Client: The target is the DUF3263 domain-containing protein from Mycobacteriaceae: MLLQERETTMHLDWYDRGILTFVLGCATGAEPSNDASLAQFGITTPRVMRRFDAVLDAVRSHQFPLDDADLTLVHQAVDYRDHMPRTG

The starting minibinder is: PSERIKELLRELLEALKKRDIKAAKKAVKALRKVVEEEGEDNDYLNVLLHQAEKMLKRYESGGSASYISKEQFEIFMEAIRRLLEQ

Computed backbone of the complex, before any changes:
């Protein structure tokens, strides 16, 4: 892992990046199945989606200085969430 | 995580530093048992364990996917360090 430089950017943790990447791999606007989430992470889809939402909300609220790759990933994930059906 | 879990995480970390797969498998098995006994509901830890089990099972099975990359070792070691600092 490269050391952070003086003008630091932050990185998404491996778990958070994994969550975003996994959800983005689903069909547009769909949540992963429980079977897929359990196979990938060993946790259920509601827990995956809870973490997905928490990551996006935290990045939006705090405007973390993410590197270009993670910022692109977050922007893709926000767009993806915008196409999901609303639930209660 | 409990002190029992932290102790096993330190054992796993040392095994990964040495690339000692047998020791890593033993630590992961012990971690799974303790996590289940204590009812640990930490998603970060549970996902880390799941990923470690998959990696080690794939390595054990052989074939072209049987090696563990330097990057994979480093990811697990960093994740473990983060858990130990909590």
């Amino acid at each position: 892992m490269l050391l952070q430089e003086r003008e630091t950017t932050m990185h998404l943790d491996w778990y958070d990046r994994g969550i975003l990447t996994f959800v983005l791999g689903c069909a547009t606007g769909a949540e992963p199945s429980n079977d897929a989430s359990l196979a990938q992470f060993g946790i259920t889809t509601p827990r995956v989606m809870r973490r997905f939402d928490a990551v996006l909300d935290a990045v939006r609220s705090h405007q973390f200085p993410l590197d270009d790759a993670d910022l692109t990933l977050v922007h893709q994930a926000v767009d993806y969430r915008d196409h999901m059906p609303r639930t209660g | 995580p409990s002190e029992r879990i932290k102790e096993l995480l330190r054992e796993l970390l040392e095994a990964l530093k040495k690339r000692d797969i047998k020791a890593a498998k033993k630590a992961v098995k012990a971690l799974r048992k303790v996590v289940e006994e204590e009812g640990e509901d930490n998603d970060y830890l549970n996902v880390l364990l799941h990923q470690a089990e998959k990696m080690l099972k794939r390595y054990e099975s052989g074939g072209s996917a049987s090696y563990i990359s330097k990057e994979q070792f480093e990811i697990f070691m960093e994740a473990i360090r983060r858990l130990l600092e909590q």

Consultant: All structures and binding outcomes here are computed, not measured.

Client: What does F76W+R82K do in the first trial?

Consultant: It outperforms the starting design in silico and becomes the parent. Binder K82 keeps the arginine's salt bridge to target D13, and position 76 makes no steady target contact either way, so the contacts don't explain the gain.

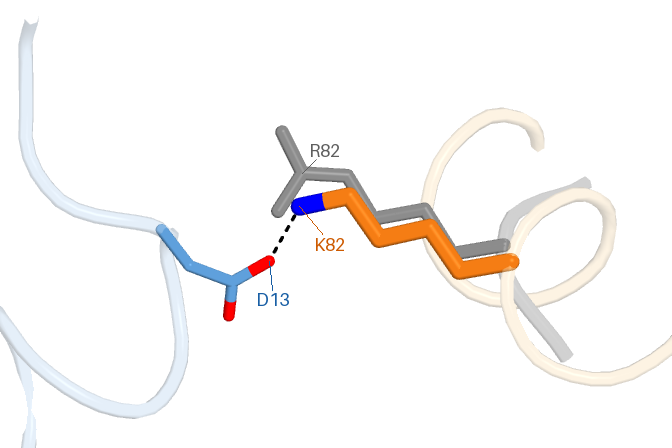
R82K beside target D13, with the old side chain gray, the new one orange and target residues blue. The close-ups each come from a single predicted structure, whose polar contacts are dashed; the text counts only contacts that most of the models share.

Client: And K22M+A24V?

Consultant: Predicted affinity is about the same, so the parent stays. Both positions lie in the binder's second helix and have no lasting contact with the target.

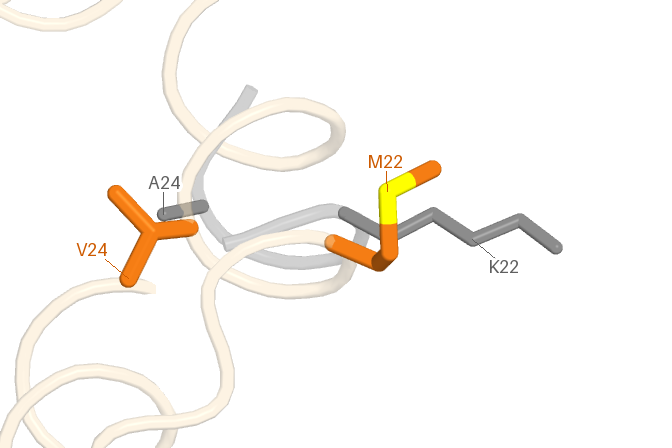
K22M+A24V, with no target residue close enough to draw.

Client: How does D41F+N46Q+H50Y+I75L fare?

Consultant: It underperforms badly in silico. Phenylalanine in the binder's loop cannot replace D41's salt bridge to target R47, a plausible cause, though no substitution is isolated. Binder Y50 still hydrogen-bonds to the backbone of target L38 and A39, L75 still rests against target W14, and Q46 only grazes target I43.

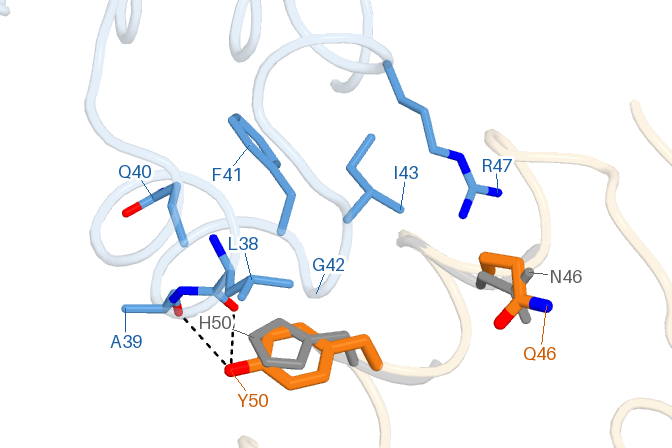
H50Y+N46Q near target L38 to I43 and R47.

Client: What about D43M+N46Y+I75M+A79Y?

Consultant: Predicted affinity is far lower, and no reliable complex emerges. Methionine removes the charge that pairs binder D43 with target R47. Tyrosine may also crowd target W14, which the small A79 touches from the binder's fourth helix.

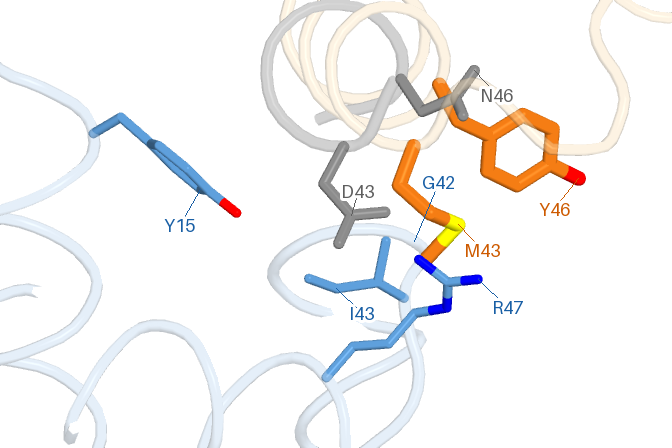
D43M+N46Y laid onto the parent's pose, near target Y15, G42, I43 and R47.

Client: What happens with N46I+Q86A?

Consultant: It ties with the parent in silico and is not kept. Binder N46 only brushes target F41, whereas isoleucine packs against target I43, and binder D41 gains a backbone hydrogen bond to target R47. However, binder Y44 loses contact with target D13, perhaps offsetting this. Position 86 has no steady contact.

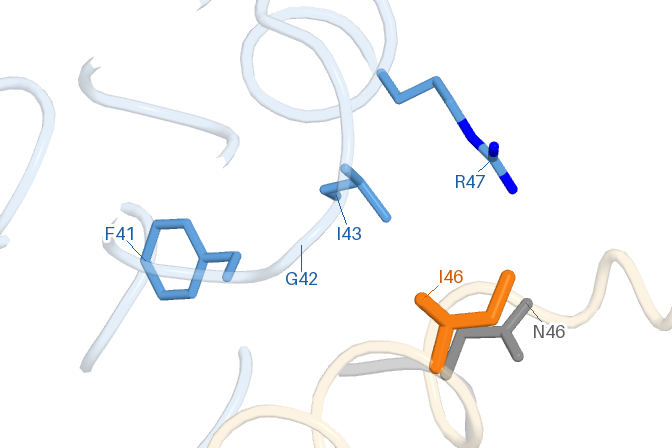
N46I near target F41, G42, I43 and R47.

Client: And D41W+Q51F?

Consultant: Predicted affinity is lower. Binder F51 lies against target W14 and F41, but gives up glutamine's hydrogen bond to the target Q40 backbone. The binder also loses D41's salt bridge to target R47 and H50's bond to target L38. The new packing apparently cannot repay these polar losses.

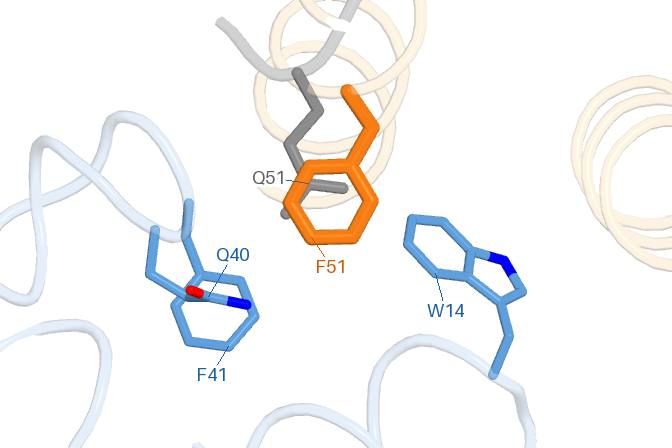
Q51F near target W14, Q40 and F41.

Client: How about D43Y+Y44A?

Consultant: This underperforms by a wide margin in silico, with no dependable pose. In the parent, binder Y44 hydrogen-bonds to target D13 and W14 and packs against both and Y15. Alanine is too small and nonpolar to do that, while tyrosine at 43 removes a charge facing target R47.

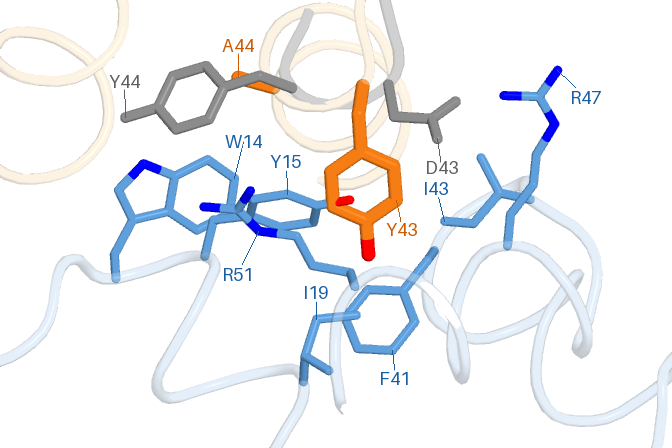
D43Y+Y44A laid onto the parent's pose, near target W14, Y15 and R47.

Client: What does Y44H+K54E give?

Consultant: Much lower predicted affinity. Binder H44 touches only target Y15, suggesting that a smaller ring cannot span tyrosine's site. Glutamate also cannot donate the hydrogen bond that binder K54 makes to the target A39 backbone. Either loss could matter.

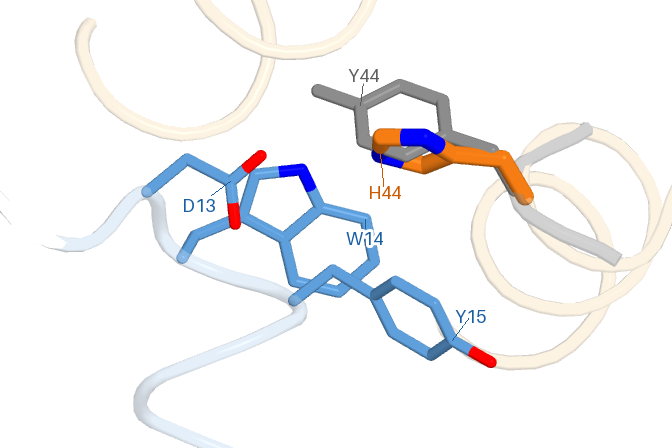
Y44H near target D13, W14 and Y15.

Client: And V47T+L48D?

Consultant: In silico it underperforms severely, and its placement is uncertain. Binder V47 normally nestles among target W14, Y15, F41 and I43, with L48 also covering W14. Burying a hydroxyl and a charge against that hydrophobic patch is probably costly.

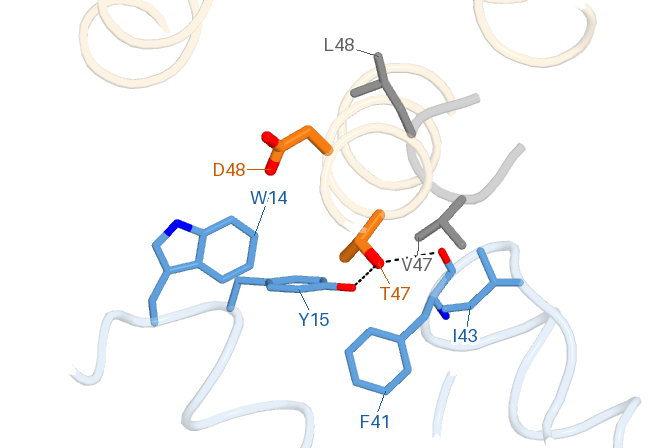
V47T+L48D near target W14, Y15, F41 and I43.

Client: Where does A27T+N42E+Q51N+L56V land?

Consultant: Its predicted affinity is lower than the parent's. Of these binder positions, only 51 contacts the target, and the shorter asparagine seems unable to reach the target Q40 backbone for a hydrogen bond. Binder H50 also loses its bond to target L38, although D41 gains a backbone bond to target R47.

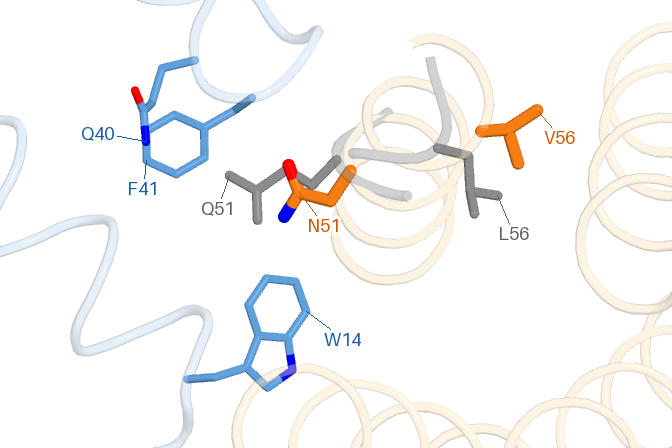
Q51N+L56V, with target W14, Q40 and F41.

Client: What about D43E+V47A?

Consultant: It underperforms heavily in silico. Binder E43 keeps its charge but hydrogen-bonds to target Y15 instead of pairing with R47, so length seems to matter too. Binder A47 retains only target Y15 from valine's patch. The binder's D41 salt bridge and Q51 hydrogen bond also disappear.

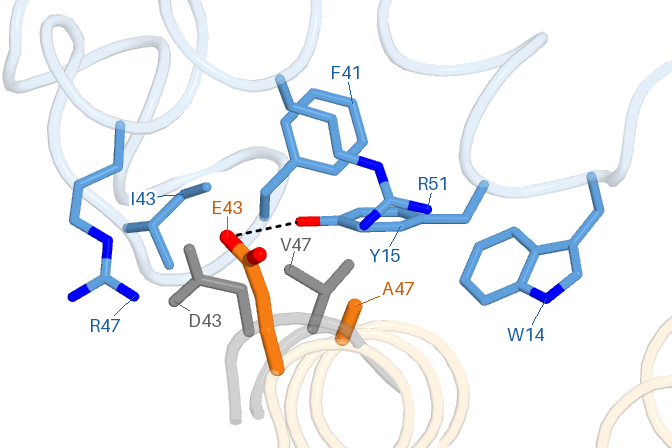
D43E+V47A near target W14, Y15, F41, I43 and R47.

Client: And E7G+K26R+V35I+V47A?

Consultant: Predicted affinity is lower. Binder A47 touches target Y15 and F41 but loses W14 and I43, while binder H50 adds packing against target A39. The other substitutions make no steady target contact, so an underfilled patch is the likely cause. The drop is smaller than in the previous trial, hinting that D43E adds harm there.

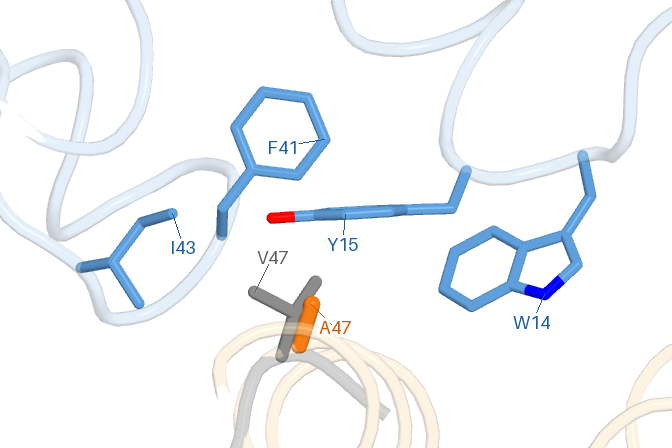
V47A near target W14, Y15, F41 and I43.

Client: How does Y44G+L48W+Q51W+K54W do?

Consultant: It greatly underperforms in silico. The binder adopts a different pose, with W51 against target M10 and F64, and W54 against target T9, M10 and P65. Removing binder Y44's side chain while adding bulky rings probably spoils the original fit.

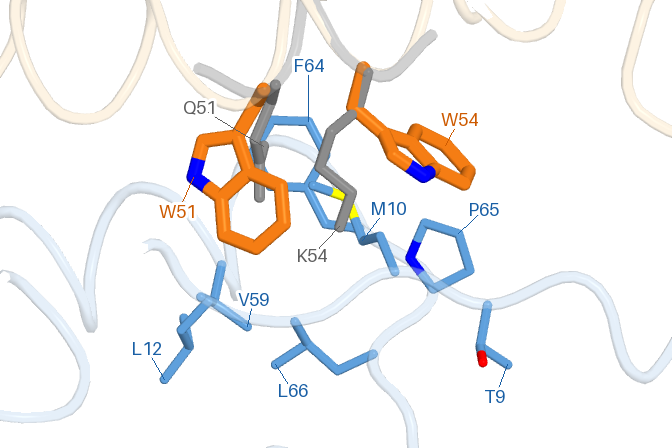
Q51W+K54W with the parent laid onto the new pose, near target T9, M10, F64 and P65.

Client: What of Y44L+L48Y+A79L+K82E?

Consultant: Predicted affinity is far lower, without a trustworthy pose. Leucine lacks binder Y44's hydroxyl, binder positions 48 and 79 grow bulkier beside target W14, and K82E puts like charges together at target D13. Any of these could contribute.

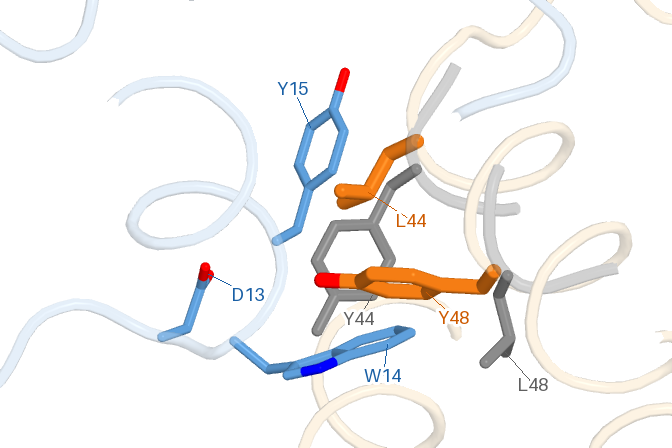
Y44L+L48Y near target D13, W14 and Y15.

Client: And D43E+V47Y+Q51G+A79E?

Consultant: This underperforms sharply in silico, and the binding arrangement is unresolved. Tyrosine may overfill binder V47's site, glycine removes Q51's hydrogen-bonding side chain, and binder E79 brings charge toward target W14. D43E may also disturb the pairing with target R47.

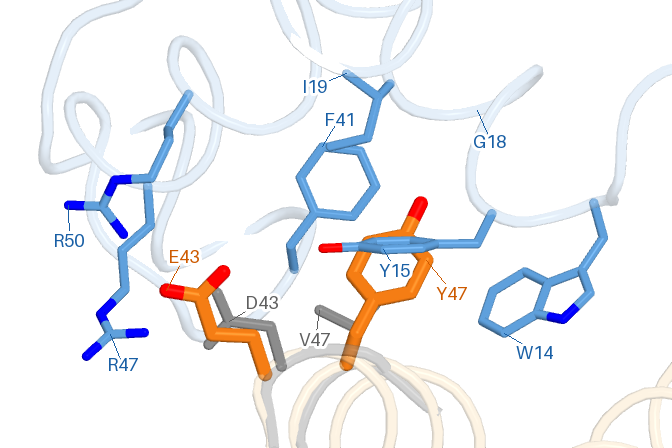
V47Y+D43E laid onto the parent's pose, near target W14, Y15, F41 and R47.

Client: What does P1M+N46I+G62S+E85A do?

Consultant: Predicted affinity is higher, and this becomes the parent. Binder I46 packs against target I43, and binder D41 gains a backbone hydrogen bond to target R47. Unlike in the earlier N46I trial, binder Y44 keeps hold of target D13. The other substitutions have no steady target contact but could act indirectly, so N46I cannot take sole credit.

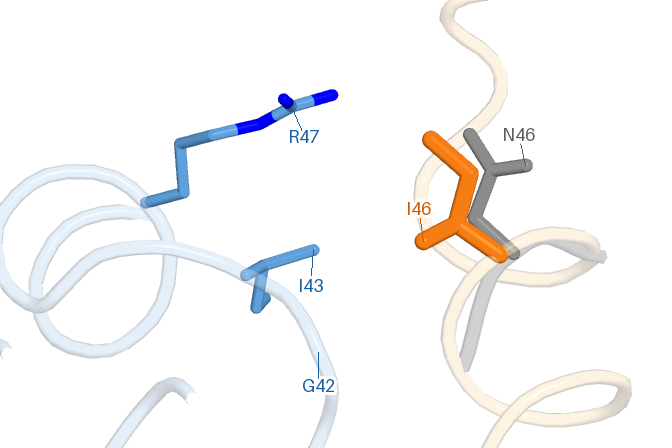
N46I near target G42, I43 and R47.

Client: Which design is best overall, and what does this target want?

Consultant: The best carries F76W+R82K and P1M+N46I+G62S+E85A. It outperforms the start in silico, with a confidently modelled interface: MSERIKELLRELLEALKKRDIKAAKKAVKALRKVVEEEGEDNDYLIVLLHQAEKMLKRYESSGSASYISKEQFEIWMEAIRKLLAQ

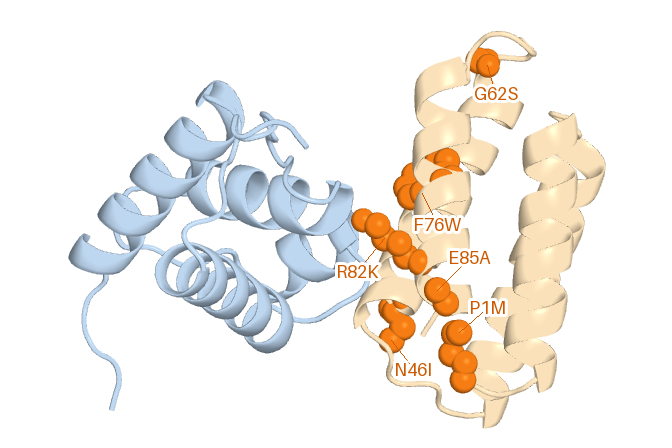
The final complex, with the target pale blue, the binder pale orange and side chains that differ from the start as orange spheres.

Consultant: The predictions favor a snug hydrophobic center on the binder's third and fourth helices. Binder V47 fits among target W14, Y15, F41 and I43, while L48, I75 and a small A79 cover target W14. Binder Y44 supplies both packing and hydrogen bonds around target D13 and W14, and isoleucine suits position 46 beside target I43.

Around that center, they favor aspartates at binder 41 and 43 for target R47, with D43 also reaching target R50 in the final design, and a positive residue at binder 82 for target D13. Binder H50, Q51 and K54 provide hydrogen bonds to the target backbone from L38 to Q40.

They disfavor shrinking or enlarging binder V47, replacing Y44, putting charge against target W14, and trading polar partners for bulky rings. Since every trial combines substitutions, these preferences for individual positions remain inferences.